# Variants of a minibinder against an anti-sigma factor antagonist

The target is an anti-sigma factor antagonist from Chloroflexota.

Target sequence: MEIYSSDQGGVMVLVARGRIDSMSAAKLGQALSEHISGSVSHLVLDLAGVDYMSSAGLRELVNALKKVKRIGGDLRLSQPTRRVREVMEMAGLDTIFLIFDTSVDAVESY

Starting binder sequence: QPPLGPAGIVRQRAYIATLLSKFLRVVRKLNEAPDDDDSRATVAEKAALVKAFDSLFAQVVKADQRLKDSD

Structure prediction before any mutation:
Amino acid sequence: MEIYSSDQGGVMVLVARGRIDSMSAAKLGQALSEHISGSVSHLVLDLAGVDYMSSAGLRELVNALKKVKRIGGDLRLSQPTRRVREVMEMAGLDTIFLIFDTSVDAVESY
Amino acid sequence: QPPLGPAGIVRQRAYIATLLSKFLRVVRKLNEAPDDDDSRATVAEKAALVKAFDSLFAQVVKADQRLKDSD
Repeated sequence: MEIYSSDQGGVMVLVARGRIDSMSAAKLGQALSEHISGSVSHLVLDLAGVDYMSSAGLRELVNALKKVKRIGGDLRLSQPTRRVREVMEMAGLDTIFLIFDTSVDAVESY
Repeated sequence: QPPLGPAGIVRQRAYIATLLSKFLRVVRKLNEAPDDDDSRATVAEKAALVKAFDSLFAQVVKADQRLKDSD
């Protein structure tokens, strides 16, 4: 699992690629936490390259959302693959996260 | 396992809705849990919520797959 980041006009976009399973979920959580600071943290996680998401991965997303909300920011999601989107919607997590069809839409939603 | 009949499908959907209600409550509690209290009771509650999250998520996935396998 690979994670890349870029600052796009004050919005931190993280791009994840591969499987987010019990082995890699902690790496995802760490990458998100590293970009949650005492300043405004507007984060987008781009999921276009993610073909599998475990419960541990989802829990790391919820954890990161909690951390960023405490400092007045948000974590928004973009481009989940069909499988990941189905898992998130089945679990009702689409009621907790804002999910966008493109990273451009997610960035512009801030 | 044999496929669910029409009444079984209705019961399975109701069961999934119950699991989802419990799961989302756990998610909400994890979001609201205080981070500044390292007491044994607070640490234990957070650990229980993590276990509940993983367990309920697995139950939702399994219940949904059971429903899909009956079509």

Every structure and every effect on binding described here is computed, and none is measured.

## 1. Leu30Met

What happens when Leu30, in the binder's first helix, becomes methionine?

The variant ranks better than the starting design. Residue 30 keeps its backbone hydrogen bond to target Lys66, and methionine also lies against target Arg59. Its longer, unbranched side chain probably reaches a surface that leucine misses. This variant becomes the parent, the design on which further changes are made and against which they are judged.

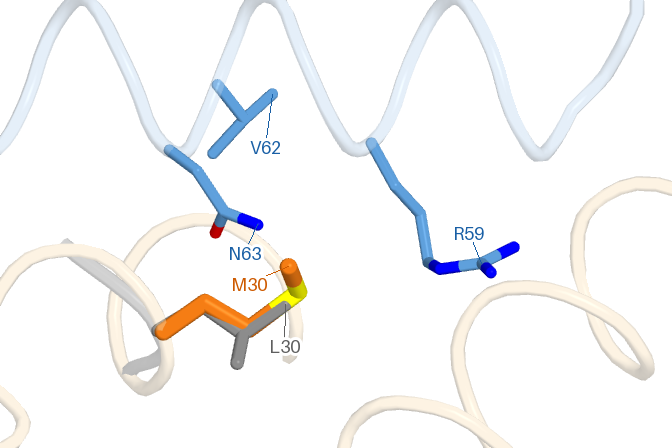
Leu30Met beside target Arg59, Val62 and Asn63, with the old side chain in gray, the new one in orange and target residues in blue. Dashes in these pictures mark polar contacts in a single prediction; some don't hold up in repeat predictions, and the text doesn't count them.

## 2. Phe53Tyr and Phe57Gln

How does the binder's second helix respond to a pair of more polar side chains, Tyr53 and Gln57?

Predicted binding is far weaker. In the parent, both phenylalanines touch target Ser55 and Leu58, with Phe53 extending to target Arg59 and Phe57 to target Val87 and Ala91. The variant cannot be placed reliably on the target. Burying polar groups in this largely nonpolar patch may be costly, though the two changes cannot be judged separately.

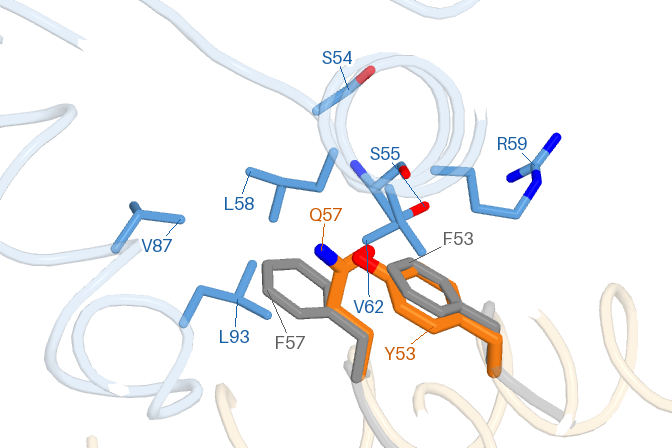
Phe53Tyr and Phe57Gln laid onto the parent's pose, with target Ser54, Ser55, Leu58, Arg59, Val62, Val87 and Leu93.

## 3. Ala33Val

Does it matter whether the binder's loop carries alanine or valine at position 33?

Ala33Val is predicted to boost binding. The alanine backbone forms hydrogen bonds with target Lys66 and Arg70, whereas valine retains only the bond to Lys66, so the contacts do not explain the gain. Val33 joins Met30 in the parent.

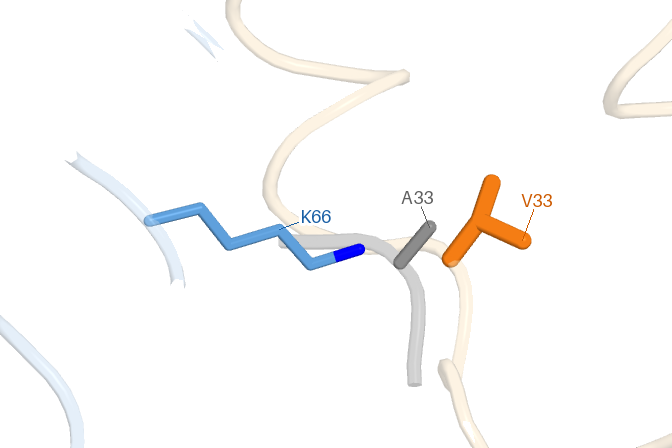
Ala33Val next to target Lys66.

## 4. Asn31Glu

What does a negative charge do in place of binder Asn31, near the end of the first helix?

The ranking hardly moves, and the parent keeps Asn31. Asparagine only grazes target Val62 and Lys66, while the glutamate variant makes a backbone hydrogen bond to target Arg70. No salt bridge appears despite these basic neighbors, which may be why the charge brings no benefit.

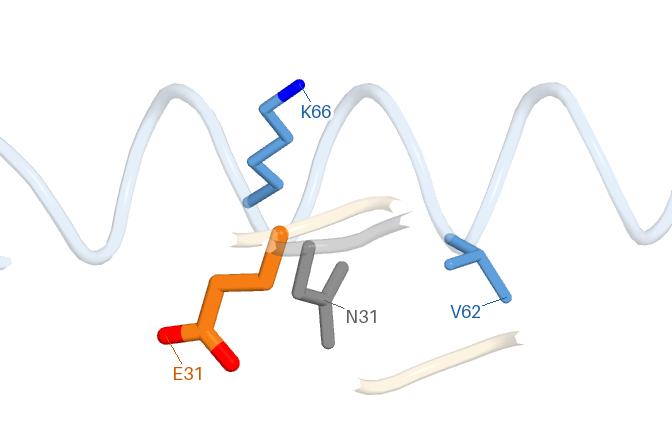
Asn31Glu with target Val62 and Lys66.

## 5. Phe23Tyr and Met30Tyr

How does the binder fare with tyrosine at both 23 and 30 in its first helix?

It underperforms badly in silico. The parent's Phe23 rests against target Ala91 and Leu93, and its Met30 meets target Arg59 and bonds through its backbone to target Lys66. The variant has no dependable bound structure. Either the added hydroxyl at 23 or the rigid ring at 30 could be responsible, or both.

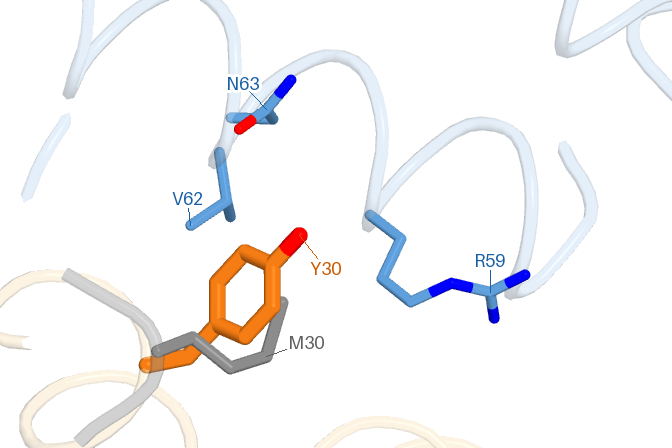
Met30Tyr near target Arg59, Val62 and Asn63.

## 6. Phe23Met

What if binder Phe23 alone changes, to a flexible but still nonpolar methionine?

The calculation strongly disfavors this variant, so Phe23 stays. The ring contacts target Ala91 and Leu93, but the methionine variant yields no trustworthy placement for comparison. This particular parent may rely on the ring's packing, although one result cannot establish a general rule for the position.

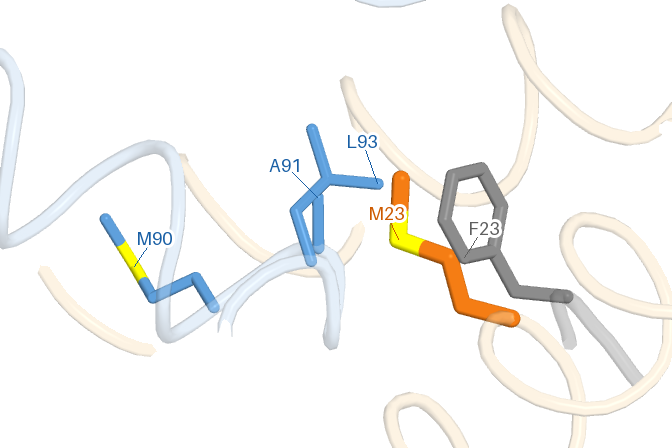
Phe23Met alongside target Met90, Ala91 and Leu93.

## 7. Phe53Ala

What is the effect of shortening binder Phe53 to alanine?

The variant ranks far worse. Phenylalanine spans Ser55, Leu58 and Arg59 on a target helix, and without it the binder's position becomes uncertain. Alanine is nonpolar and suits a helix, so the likely problem is size: a methyl group cannot cover the same surface.

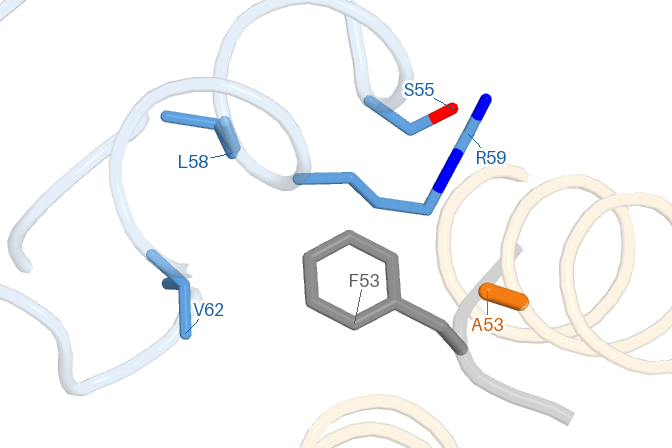
Phe53Ala facing target Ser55, Leu58, Arg59 and Val62.

## 8. Leu20Arg

What follows when Leu20, in the binder's first helix, gives way to a long, charged arginine?

Predicted binding is much stronger. Leucine touches only target Ala91. Arginine preserves that contact, extends to Gly92 in the adjoining target loop and donates a hydrogen bond to the backbone of target Met90.

Carbonyl groups at the end of a helix often lack partners within it, so arginine plausibly suits this spot by pairing a nonpolar stem with a donor tip. The gain comes even though binder Asp64 now sits near the similarly charged target Glu86. Arg20 is carried forward.

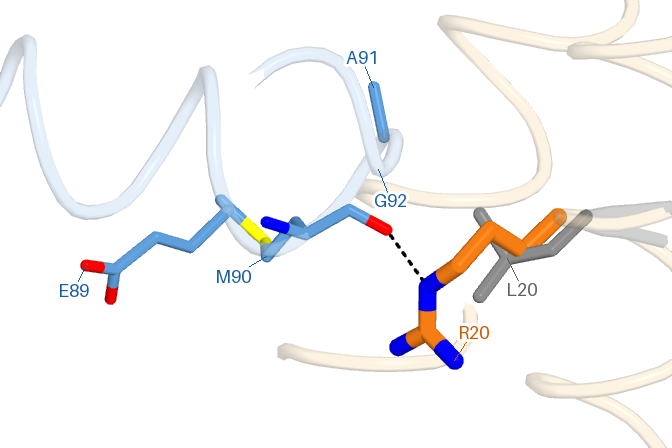
Leu20Arg with target Glu89, Met90, Ala91 and Gly92.

## 9. Phe23Val

With Arg20 in place, how does the binder respond to a small, branched valine at 23?

It ranks about the same, and the change is not adopted. Valine keeps the contact with target Ala91 but falls short of target Leu93. Meanwhile, binder Arg20 shifts its hydrogen bond from the backbone of target Met90 to that of Glu89. The ring appears dispensable in this parent, perhaps because Arg20 helps hold the same region.

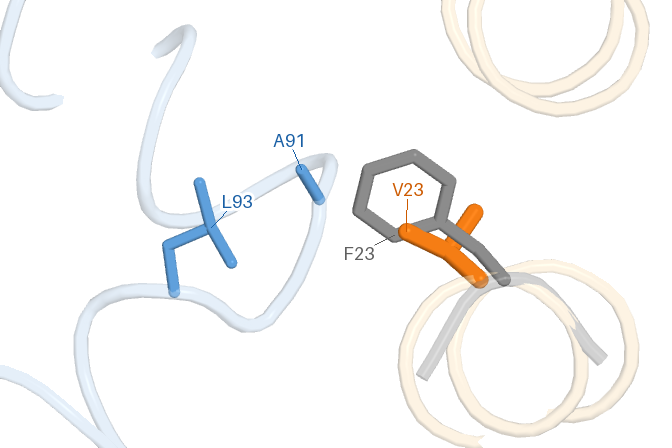
Phe23Val beside target Ala91 and Leu93.

## 10. Phe53Gln

How does glutamine, with its polar amide, compare with phenylalanine at binder position 53?

Phe53Gln is predicted to diminish binding sharply. Glutamine forms hydrogen bonds with the backbone of target Ser55 and with target Arg59, and still leans on the latter, but the ring's packing against target Ser55 and Leu58 is gone.

The first helix is affected too. Binder Phe23 loses target Leu93 and binder Met30 loses its bond to target Lys66, although binder Arg20 and Asn31 gain hydrogen bonds. The new polar contacts apparently cannot replace a broad nonpolar face at 53.

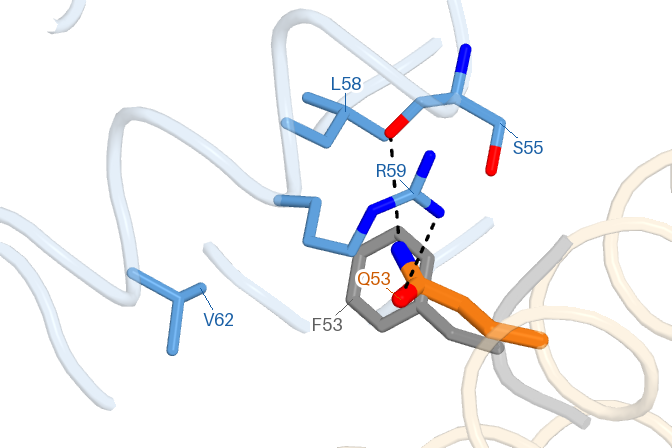
Phe53Gln among target Ser55, Leu58, Arg59 and Val62.

## 11. Asp64Trp

What comes of exchanging Asp64, late in the binder's second helix, for tryptophan?

Predicted binding is essentially unchanged, and Asp64 remains. Aspartate touches target Met90 and lies near the negative charge of target Glu86. Tryptophan removes that pairing and rests against both residues, while binder Val61 also meets Met90. These contacts look helpful, so the flat result suggests that extra packing here counts for little.

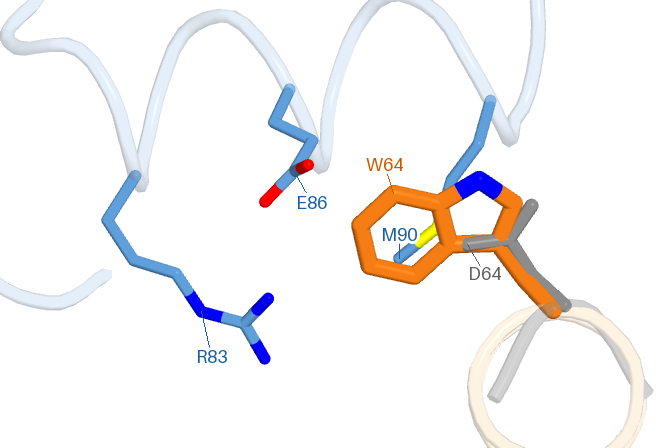
Asp64Trp near target Arg83, Glu86 and Met90.

## 12. Arg25Asp

Does reversing the charge at position 25 of the binder's first helix alter the ranking?

The variant ranks level with the parent and is set aside. Neither arginine nor aspartate makes a lasting contact with the target, which probably explains the indifference.

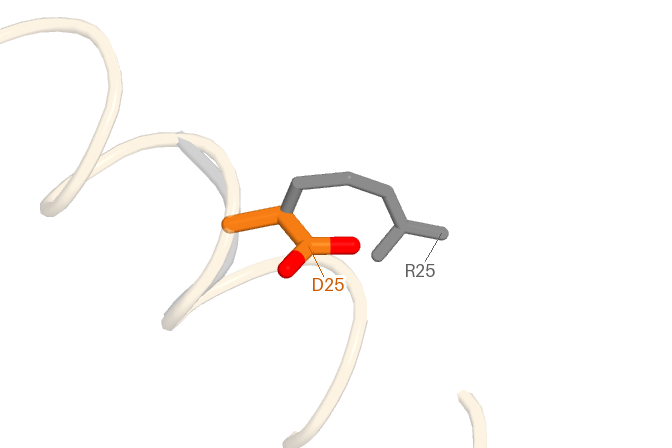
Arg25Asp, with no target residue close enough to be drawn.

## 13. Gln1Ser

What happens when the binder's first residue changes from glutamine to serine?

The calculation has no clear preference, so Gln1 stays. The residue sits in a terminal loop and does not consistently engage the target in either form.

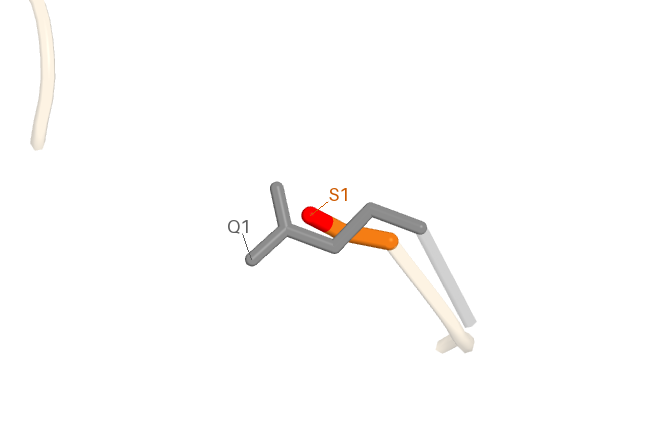
Gln1Ser, with no target residue within drawing range.

## 14. Val61Trp

How does a large tryptophan perform in place of Val61 in the binder's second helix?

It performs much like the parent in silico and is not kept. Valine only brushes target Met90, whereas tryptophan settles against it, as does binder Phe57. Target Glu86 loses both its unfavorable proximity to binder Asp64 and its salt bridge with binder Lys68. The gains and losses may cancel, or each may simply be small.

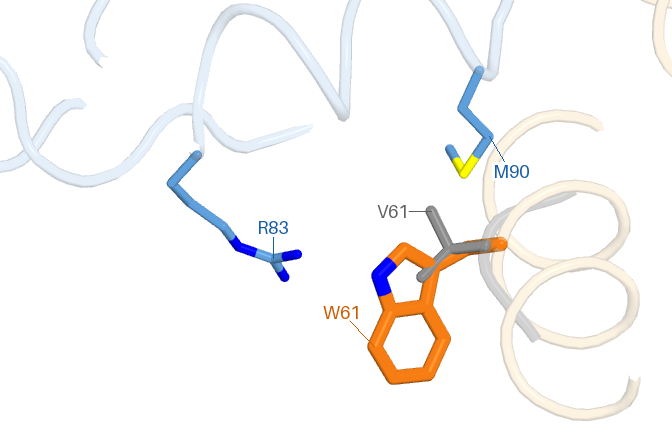
Val61Trp with target Arg83 and Met90.

## 15. Phe23Met and Asn31Leu

What results when methionine at binder position 23 is combined with leucine at 31?

The pair outperforms the parent in silico, and both changes are carried forward. Asn31 only skims target Val62, Lys66 and Arg70, whereas Leu31 nestles against Val62, Leu65 and Lys66, a plausible match for a nonpolar side chain. Met23 keeps target Ala91 and gives up target Leu93, which binder Val27 now contacts.

Binder Arg20 also rearranges, leaving target Ala91 and the Met90 backbone for a hydrogen bond to the Glu89 backbone and a salt bridge with target Asp94. Binder Asp64 is no longer close to target Glu86.

Phe23Met ranks far worse in variant 6, but that design lacks both Arg20 and Leu31. Its effect seems to depend on context, and neither change here can take the credit alone.

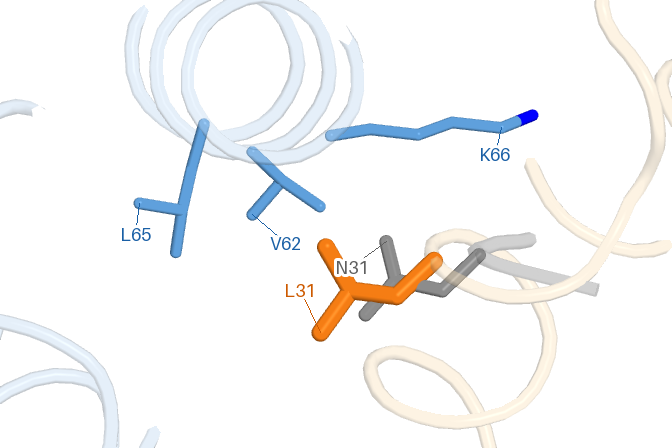
Asn31Leu beside target Val62, Leu65 and Lys66.

## 16. Val60Leu

What does a slightly larger nonpolar side chain do at binder position 60?

Val60Leu leaves predicted binding about where it is, and the parent retains valine. Both residues contact target Met90. Binder Val61 gains a contact there too, while binder Asp35 loses its packing against target Lys66. Once again, added bulk around Met90 brings no evident advantage.

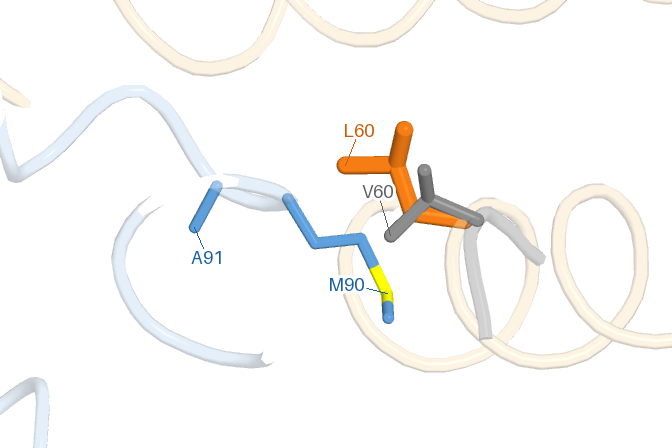
Val60Leu next to target Met90 and Ala91.

## 17. Arg25Asp

How does the charge reversal at 25 fare in a parent that carries Met23 and Leu31?

The ranking is again about the same, and Arg25 stays. As before, neither side chain holds a contact with the target.

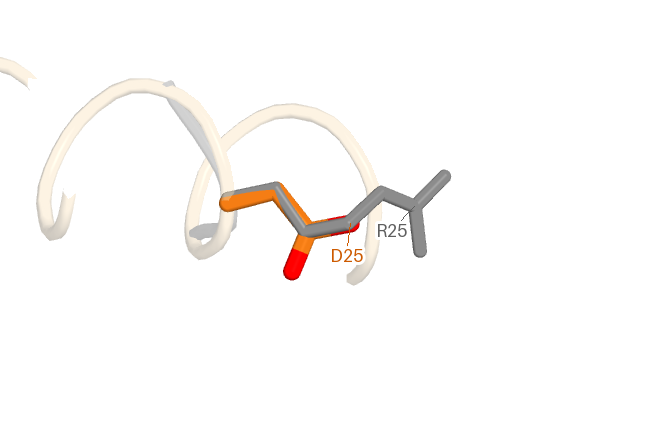
Arg25Asp, with no target residue near enough to show.

## 18. Pro34Trp

What is the effect of replacing Pro34 in the binder's loop with tryptophan?

The change is disfavored by the calculation. Proline makes only glancing contact with target Lys66 and Arg70. Tryptophan lies against target Asn63 and Lys66, with a hydrogen bond to the former and a backbone hydrogen bond to the latter, and binder Asp54 gains packing against target Arg59.

However, binder Met30 loses its backbone bond to target Lys66. Proline may hold the loop in a shape that is worth more than the added contacts, and it remains in the parent.

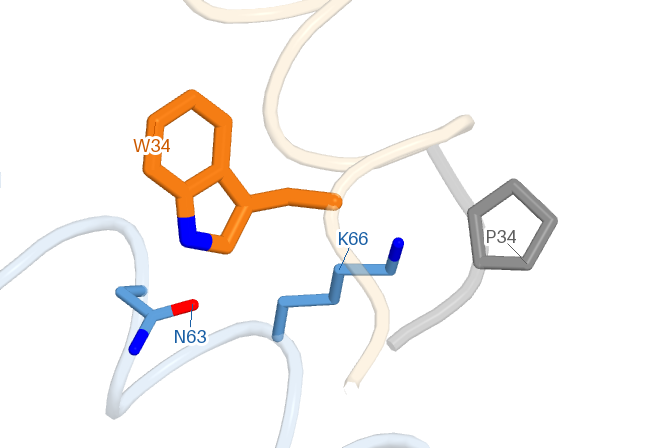
Pro34Trp with target Asn63 and Lys66, the parent laid onto the variant's pose.

## 19. Arg20Tyr and Phe57Asn

What happens when the binder gains a ring at 20 and trades the ring at 57 for a small amide?

This variant ranks far worse, and the parent stands. There, Arg20 engages target Gly92, Asp94 and the Glu89 backbone, while Phe57 covers target Ser55, Leu58 and Val87. No reliable complex emerges for the variant. Tyrosine cannot form the salt bridge and asparagine offers little nonpolar surface, so either change could contribute.

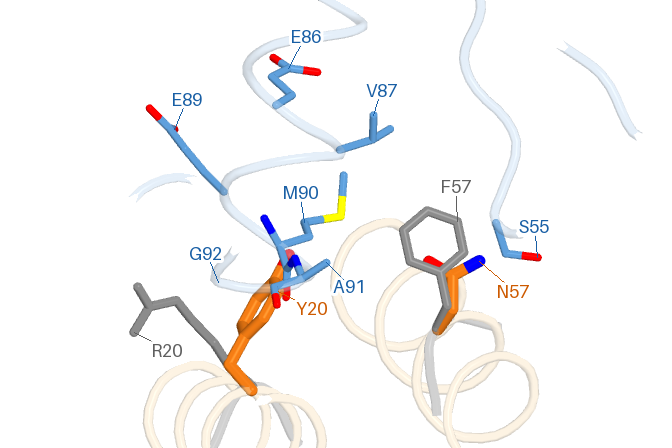
Arg20Tyr and Phe57Asn laid onto the parent's pose, with target Ser55, Glu86, Val87, Glu89, Met90, Ala91 and Gly92.

## The final design

Variant 15 is the best overall, carrying Leu20Arg, Phe23Met, Leu30Met, Asn31Leu and Ala33Val. It ranks far better than the starting design, and its interface is predicted with confidence.

Final binder sequence: QPPLGPAGIVRQRAYIATLRSKMLRVVRKMLEVPDDDDSRATVAEKAALVKAFDSLFAQVVKADQRLKDSD

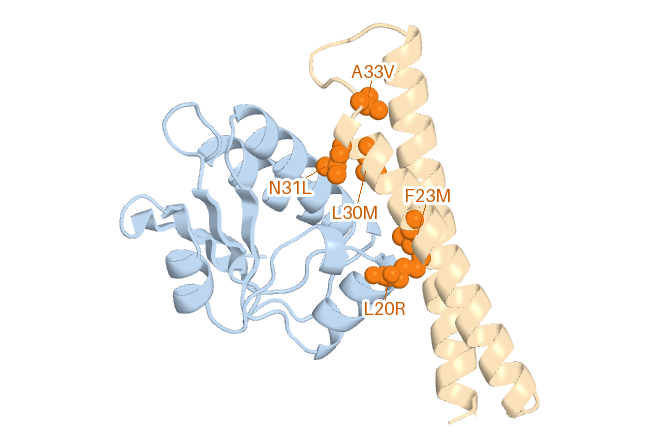
The whole final complex, with the target in pale blue, the binder in pale orange and the side chains that differ from the start as orange spheres.

## What this target wants from a binder

On the binder's second helix, the predictions favor phenylalanine at 53 and 57, over target Ser55 and Leu58. The evidence is firmest for 53, since 57 changes only alongside other positions. Nearby, binder Asp54 pairs with target Arg59, though its importance is untested.

On the first helix, they favor arginine at 20, within reach of the target's backbone and Asp94, and methionine at 30, against target Arg59 and Val62. Nonpolar residues at binder positions 23, 24, 27 and 31 complete that face, with the choice at 23 depending on its surroundings. In the binder's loop, Val33 and Pro34 are preferred.

The predictions argue against small or polar replacements for the central phenylalanines, paired tyrosines at 23 and 30, and tryptophan at 34. Larger side chains around target Met90 and the changes tried away from the interface offer no predicted gain.